Binding the strand surface of sporulation protein YqfC

A protein surface made of strands poses an awkward chemical problem. Its exposed backbone groups need hydrogen-bond partners, its nonpolar side chains favor cover from water, and its glycines offer no side chain to grip. The target here, YqfC from an unclassified Lachnospiraceae bacterium, presents all of these, along with several arginines.

Target sequence, possibly one domain of the protein: MRERITDQLQLPTDIMLGAAILTLSDNRILKVENVQGILGCDEKQIRIMTKHFRITIYGTALMVVSYSRDEVLIKGMIDELHYTSREDGA

Starting minibinder, 89 residues: SIGDETLTKDNFTLEIEKVDYDEEEGIEYYTADAELDGTKAYYEAEYKNGELIKPFQDTEDPSLLSKFYKIQRELAEENGLEDLPFILN

The two are predicted to dock like this:
């Protein structure tokens, strides 16, 4: 394996690879990057699966407004974000 | 494990296919095609030991996603298919 200064200045890539990135604008807009998929979706609760966690968004008038293979955009009145560890042995 | 299935309720159709099995890892691979009134969604799922380990959704209209999931859950219940890979919740 080849090491360079630029490689050593980065965090270990295996730890950060595929980590979910959440960008929350006030309590109205949530973007989640590196999403594996949606587990459930209604106006009060949206559940998503990421590499390390299941994430549950609680609120009112919740809606998925865009969804790609690795990114979801959620709008509504967001009250809570709850992280649960995955138990699939990764 | 679940084989191929086609489930219909009114204007909704769900076609499920088991497309592969990785014997070494014990992973079952499924796809599904769903349609409601001309609006389509496509799913993939990987299951290991009866657990969903990797979901995937590609839907034409994300705003209908909760409705699709609700109908899919109702279909599974009506057909006694508690182990259906794409019936989440």
């Amino acid at each position: 394996m080849r090491e360079r200064i630029t490689d050593q200045l980065q965090l270990p890539t295996d730890i950060m690879l595929g980590a979910a990135i959440l960008t929350l604008s006030d309590n109205r807009i949530l973007k989640v990057e590196n999403v594996q998929g949606i587990l459930g979706c209604d106006e009060k609760q949206i559940r998503i699966m990421t590499k390390h966690f299941r994430i549950t968004i609680y609120g009112t008038a919740l809606m998925v407004v865009s969804y790609s293979r690795d990114e979801v955009l959620i709008k509504g009145m967001i009250d809570e974000l709850h992280y649960t560890s995955r138990e699939d042995g990764a | 494990s679940i084989g191929d299935e086609t489930l219909t309720k009114d204007n909704f159709t769900l076609e499920i296919e088991k497309v592969d099995y990785d014997e070494e890892e014990g992973i079952e691979y499924y796809t599904a095609d769903a349609e409601l009134d001309g609006t389509k969604a496509y799913y993939e799922a990987e299951y290991k030991n009866g657990e969903l380990i990797k979901p995937f959704q590609d839907t034409e209209d994300p705003s209908l996603l909760s409705k699709f999931y609700k109908i899919q859950r109702e279909l599974a219940e009506e057909n006694g298919l508690e182990d259906l890979p794409f019936i989440l919740n």

All structures and effects on binding below come from prediction, with none measured in a laboratory. Mutations are always in the binder, and each mutant is compared with its parent, the best design so far.

Mutant 1. L52G+L88E changes L52, a strand residue that grazes target L39, M49 and R54, and L88, a loop residue resting on target L39. Predicted binding is reduced. The model cannot place the mutant reliably, perhaps because both mutations remove nonpolar surface near that target leucine.

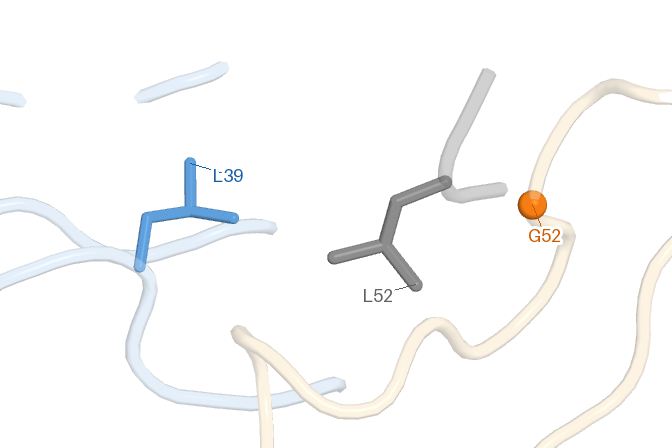
L52G near target L39, laid onto the parent's pose, with the old side chain gray, the new one orange and target residues blue. These views use one predicted model apiece and draw its polar contacts as dashes; the text follows the consensus of the predictions, so the two can differ.

Mutant 2. P55T+L88Y replaces a strand proline lying against target Q36, G37 and M49, along with the leucine on target L39. The mutant ranks higher and becomes the parent. T55 contacts target G37, Y88 keeps the contact with target L39, and binder L52 settles against target M49. Threonine suits strands and has the backbone NH that proline lacks, but either mutation could be responsible.

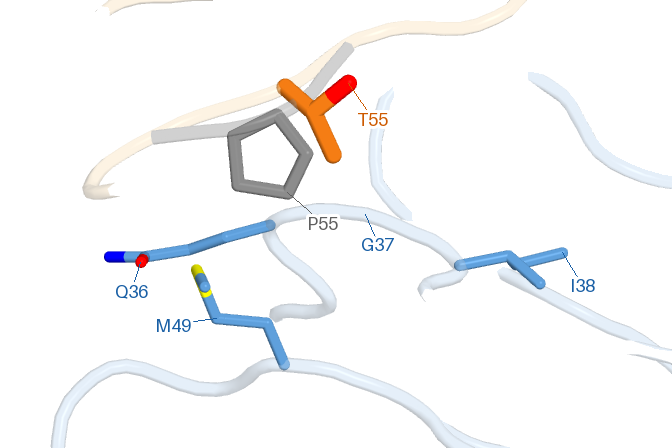
P55T beside target Q36, G37, I38 and M49.

Mutant 3. Y69E alters a helix tyrosine that hydrogen-bonds to the backbone of target I38 and lies against target I38 and G40. It is predicted to be very damaging, and no dependable pose emerges. A charged carboxylate is probably a poor cover for this uncharged patch.

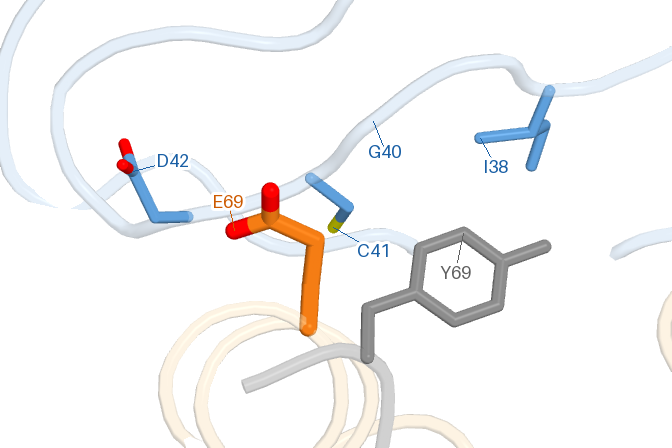
Y69E with target I38, G40, C41 and D42.

Mutant 4. S66Y enlarges a helix serine that touches target C41. Predicted binding is essentially unchanged, so the parent stays. Y66 touches the same cysteine, and binder Q57 adds contact with target G37. The ring seems to fit without finding a new partner.

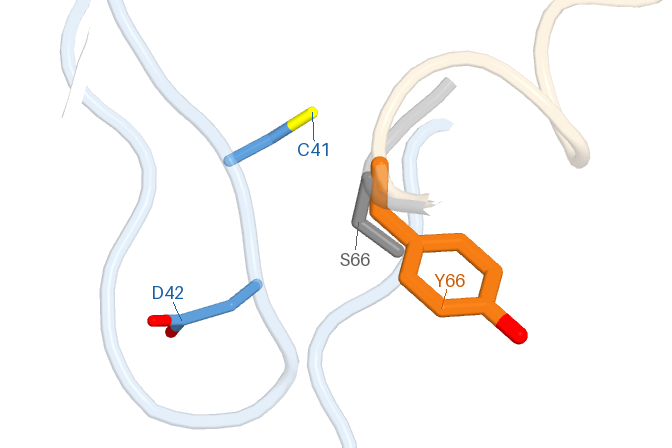
S66Y next to target C41 and D42.

Mutant 5. F56D+Q57R changes strand neighbors. F56 brushes target Q36 and R69, while Q57 lies against target Y67 and hydrogen-bonds to it and to the target I38 backbone. The pair comes out behind in the prediction. With no trustworthy pose, we can only suspect the lost ring, the disturbed hydrogen bonds or the added charges.

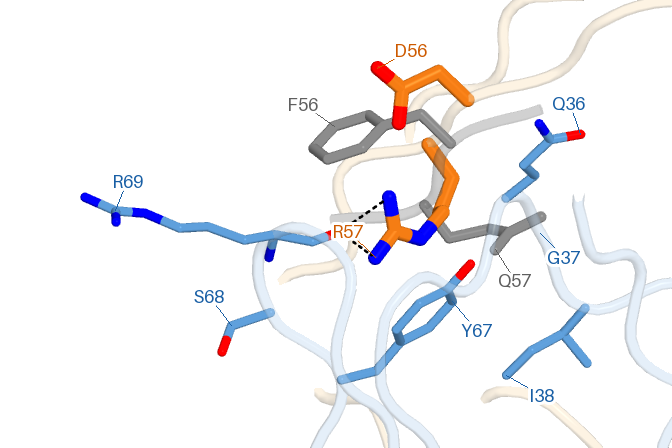
F56D and Q57R among target Q36, G37, I38, Y67, S68 and R69.

Mutant 6. L52V+S63H+L65H alters L52, on target M49; loop residue S63, which touches target M63 and shares a backbone hydrogen bond with target V64; and helix residue L65, on target I38. The mutant ranks far lower and has no well-defined pose. Shortening one leucine and making another polar may weaken nonpolar packing, though the effects cannot be separated.

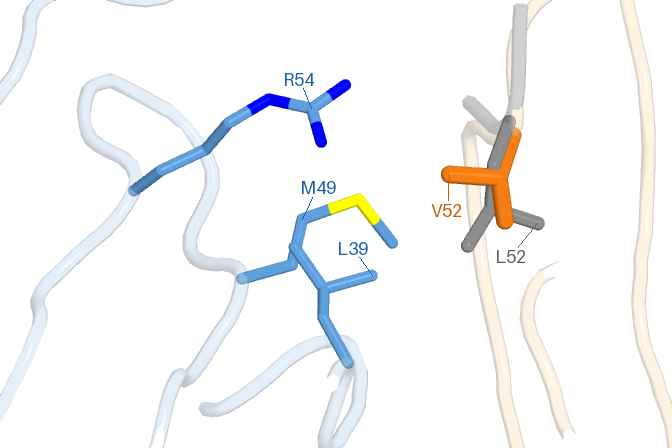
L52V near target L39, M49 and R54.

Mutant 7. T55G removes the side chain of the residue against target G37. By the model, this mutant is much less likely to bind, and its placement is uncertain. Glycine probably leaves a gap and makes the binder's strand more flexible.

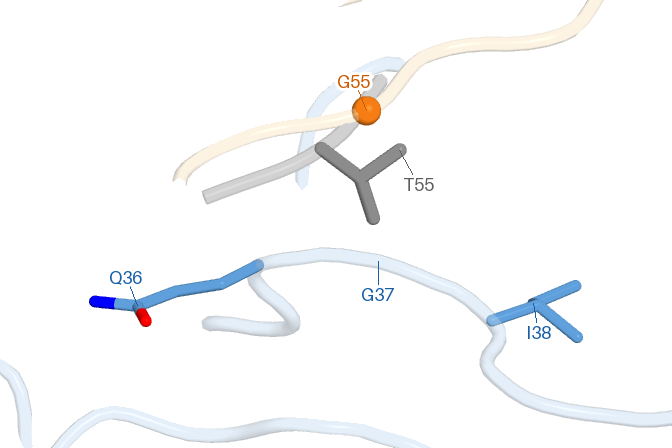
T55G opposite target Q36, G37 and I38.

Mutant 8. T59L changes a strand residue with no consistent target contact. Predicted binding is greatly improved, making this the new parent. L59 lies against target Y67, while binder T55 trades contact with target G37 for packing against target Q36 and M49 and a backbone hydrogen bond to that glutamine. Leucine plausibly reaches an aromatic surface that threonine cannot, helping to seat the strand.

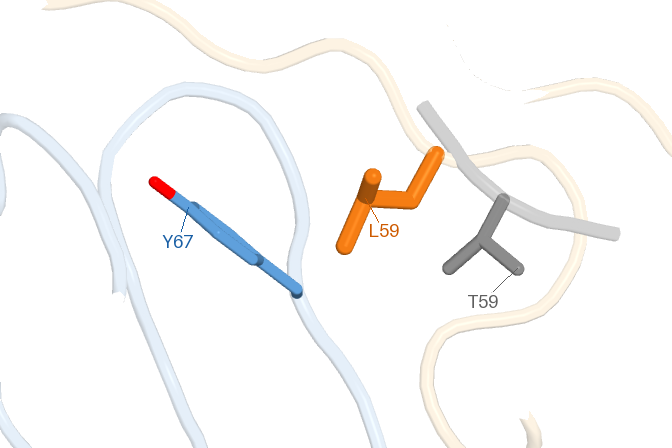
T59L beside target Y67.

Mutant 9. Y69V shrinks the tyrosine that hydrogen-bonds to the target I38 backbone and now covers target I38, G40 and C41. It comes out far behind in the prediction. V69 only skims target C41, and binder T55 loses its hydrogen bond to target Q36. In this parent, nothing appears to make up for the tyrosine's reach and hydroxyl.

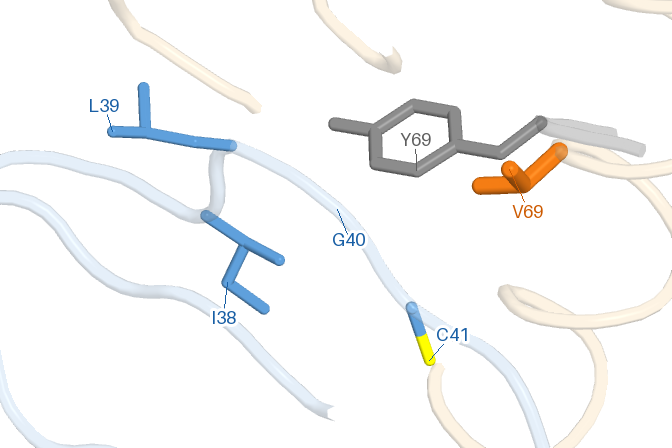
Y69V facing target I38, L39, G40 and C41.

Mutant 10. T55Y puts a ring in place of the threonine that hydrogen-bonds to target Q36 and touches target Q36 and M49. The mutant ranks much lower. Y55 pairs its backbone with target Q36 and G37 and contacts target G37 and I38, but binder Q57 loses its hydrogen bond to target I38. The ring may win its contacts by displacing its neighbors.

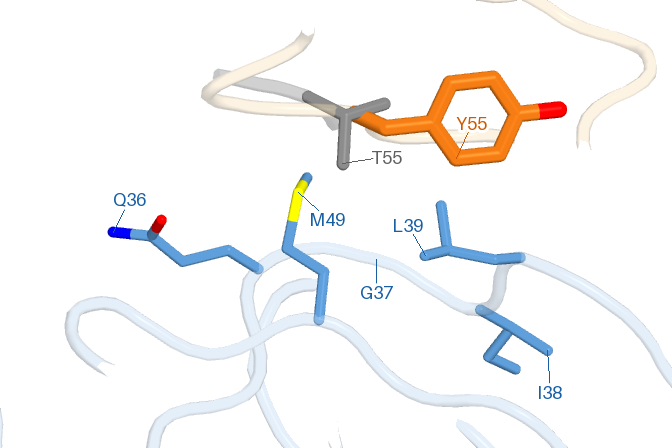
T55Y with target Q36, G37, I38, L39 and M49.

Mutant 11. L59Q+Y88K replaces the residues resting on target Y67 and L39, respectively. The combination is predicted to be severely damaging, and the model settles on no pose. Both substitutes are more polar, so lost hydrophobic contact at either site is a reasonable explanation.

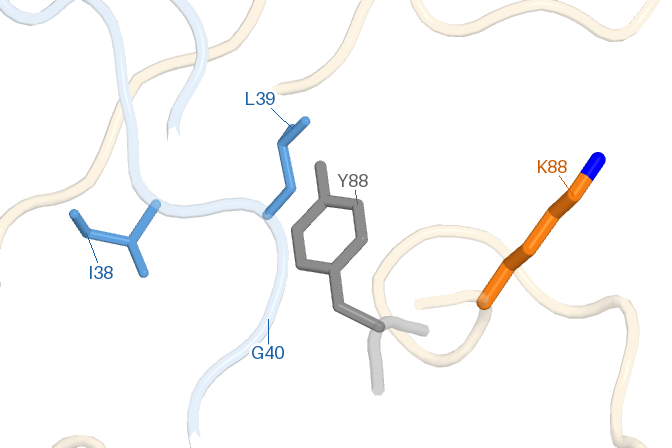
Y88K near target I38, L39 and G40.

Mutant 12. Q57I replaces the glutamine that touches target G37 and Y67 and hydrogen-bonds to the target I38 backbone. It is predicted to be tolerated, with no clear gain, and is not kept. I57 makes a backbone hydrogen bond to target Y67, and binder E44 forms a salt bridge with target R69. These gains may just offset losses such as the hydrogen bond from binder I53 to target R86.

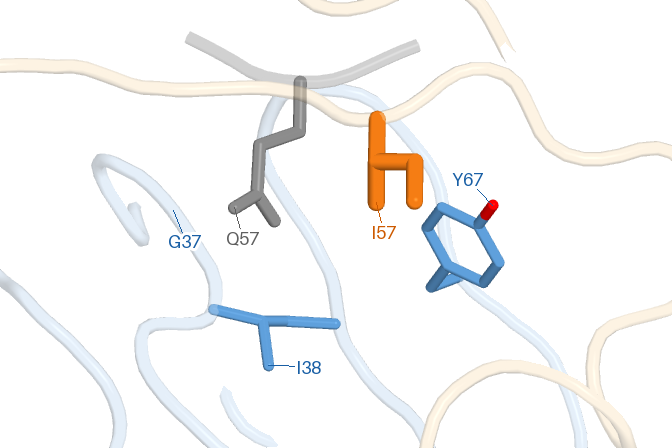
Q57I beside target G37, I38 and Y67.

Mutant 13. Q57I+Y69V+Q72M removes both side chains that hydrogen-bond to the target I38 backbone and changes a helix glutamine with no lasting target contact. The mutant comes out ahead in the prediction and becomes the parent. The pose shifts: I57 packs against target Y67 and hydrogen-bonds to it through the backbone, V69 sits on target G40 and C41, and M72 still has no regular partner. Binder T55 pairs backbones with target Q36, binder L52 makes a backbone hydrogen bond to target R86, and binder E44 bridges to target R69. Since neither Q57I nor Y69V helps alone, the gain probably depends on the combination and its new seating, with the share of M72 unknown.

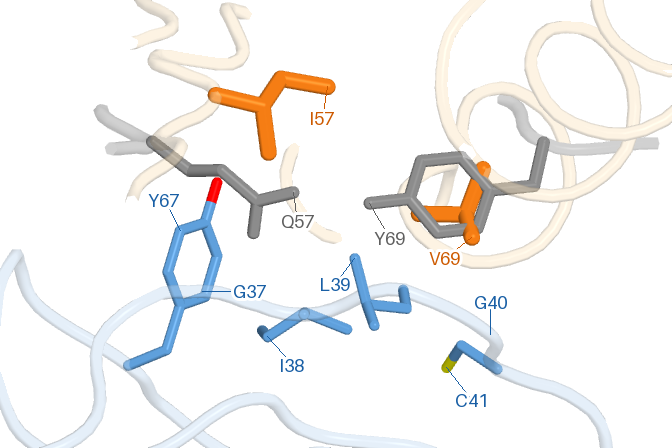
Q57I and Y69V with target G37, I38, L39, G40, C41 and Y67.

Mutant 14. T55Y+D58E changes T55, now paired with target Q36 and touching target G37, and its strand neighbor D58, which has no stable target contact. Predicted binding is sharply reduced. Y55 keeps the pairing and reaches target I38, E58 scarcely meets target Y67, and binder E82 loses its salt bridge to target R54. The ring's bulk is again a suspect.

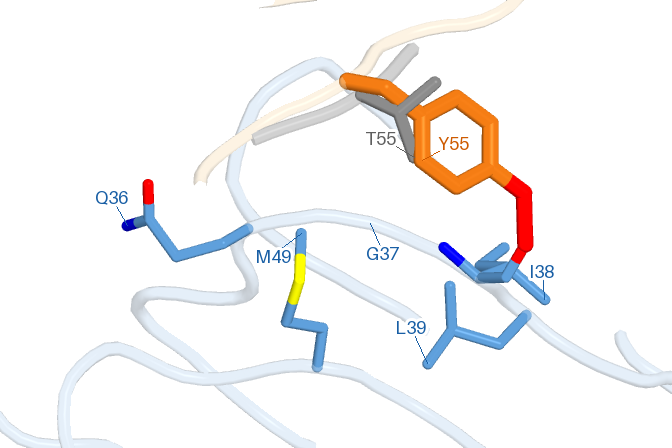
T55Y against target Q36, G37, I38, L39 and M49.

Mutant 15. I53V+L65Q+R73Q alters strand residue I53, in light contact with target Q36, M49 and R86; L65, nestled against target C41, V64 and Y67; and helix residue R73, near the like-charged target R47. It ranks far lower, without a reliable pose. A polar amide at position 65 could outweigh any relief of charge repulsion, although no mutation is isolated here.

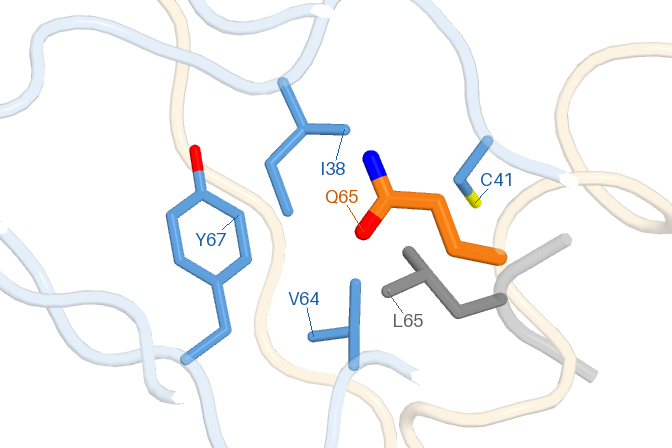
L65Q among target I38, C41, V64 and Y67.

Mutant 16. E44W replaces the strand glutamate that forms a salt bridge with target R69. The model finds binding much less likely. W44 hardly touches that arginine, and binder E82 and D83 both lose their salt bridges to target R54. New nonpolar contacts appear elsewhere but apparently cannot replace the charge pairing.

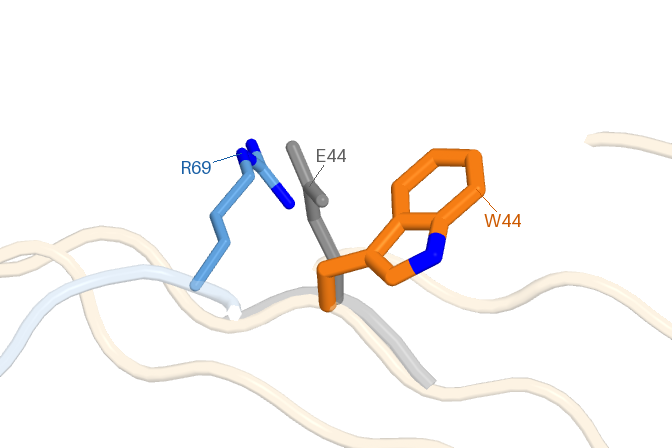
E44W near target R69.

Mutant 17. T55Y alone changes the threonine at target Q36 and G37 in the current parent. It is predicted to be strongly damaging. Y55 retains the backbone pairing and touches target I38, but binder I57, V69 and E82 lose contacts with target Y67, C41 and R54, respectively. The ring likely unseats the interface, and mutant 14 needs no contribution from D58E to explain its fall.

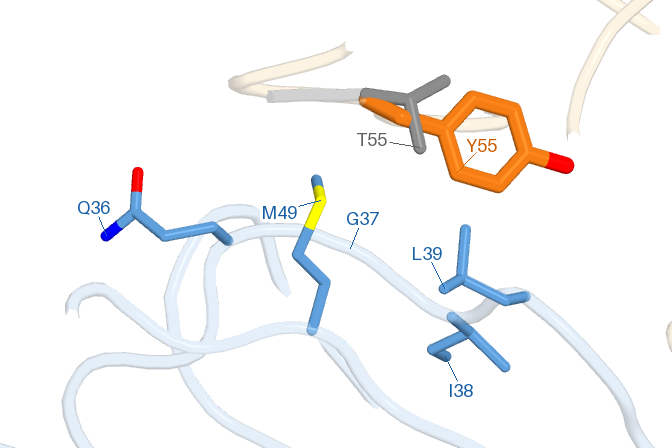
T55Y alongside target Q36, G37, I38, L39 and M49.

Mutant 18. E51T+F56Y+L59W changes three strand residues. E51 grazes target R86, F56 lies across target Y67, S68 and R69, and L59 now only brushes target Y67. The prediction puts this mutant far behind and yields no firm pose. Crowding near the target tyrosine is possible, but the contacts do not identify a cause.

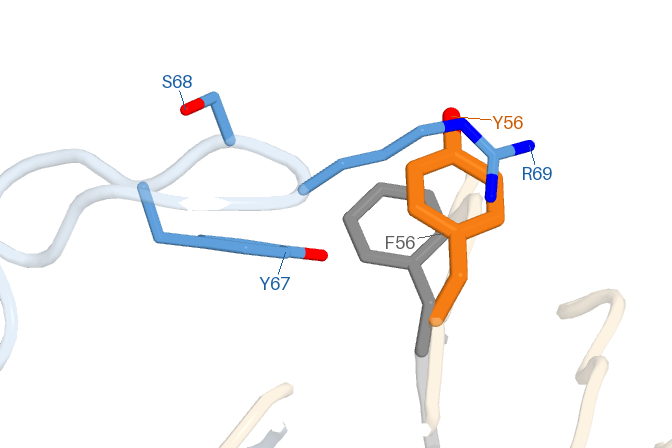
F56Y laid onto the parent's pose, with target Y67, S68 and R69.

Mutant 19. K54F+L59I+R73Y replaces the strand lysine on target Q36, the leucine at the edge of target Y67 and the arginine near target R47. Predicted binding is greatly reduced, and the pose is unresolved. The added rings may not fit, though the parent's contacts leave the result unexplained.

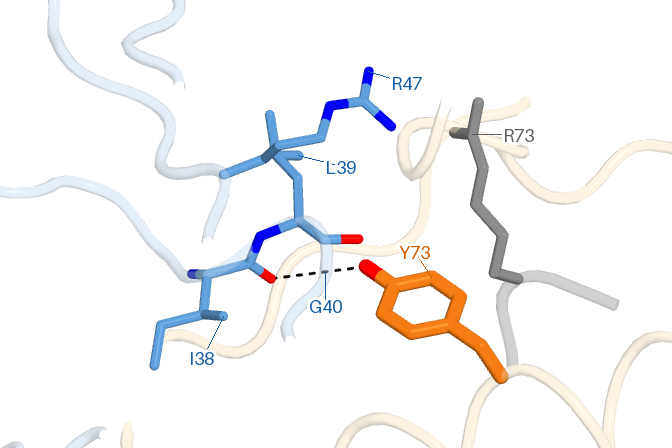
R73Y near target I38, L39, G40 and R47.

The best design overall is mutant 13, carrying P55T+Q57I+T59L+Y69V+Q72M+L88Y. It ranks far higher than the start and has a confidently predicted interface.

Final sequence: SIGDETLTKDNFTLEIEKVDYDEEEGIEYYTADAELDGTKAYYEAEYKNGELIKTFIDLEDPSLLSKFVKIMRELAEENGLEDLPFIYN

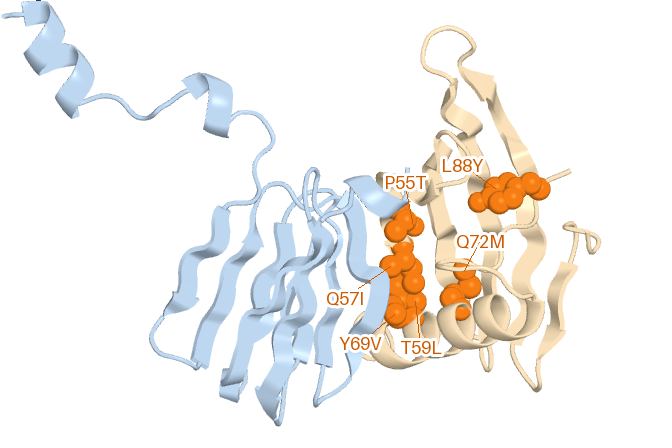
The final complex, with the target pale blue, the binder pale orange and side chains that differ from the start as orange spheres.

The predictions favor a binder strand that hydrogen-bonds through its backbone to target Q36, Y67 and R86. Binder position 55 does best with a compact threonine, while glycine and tyrosine are strongly disfavored. Target Y67 is met by nonpolar side chains, binder F56, I57 and L65, and binder L52 covers target M49. Leucine at binder position 59 brings a large predicted gain, although its final contact is slight.

Over target G40 and C41, binder position 69 favors tyrosine in the original pose, and valine only in company with I57 and M72. Binder position 66 accepts serine or tyrosine. Acidic side chains suit the target's arginines, with binder E44 meeting target R69 and binder E82 and D83 meeting target R54. The predictions argue against breaking these salt bridges or placing charge at binder position 69. Mutants with polar replacements at binder positions 59, 65 and 88 also rank lower, though each carries other mutations as well.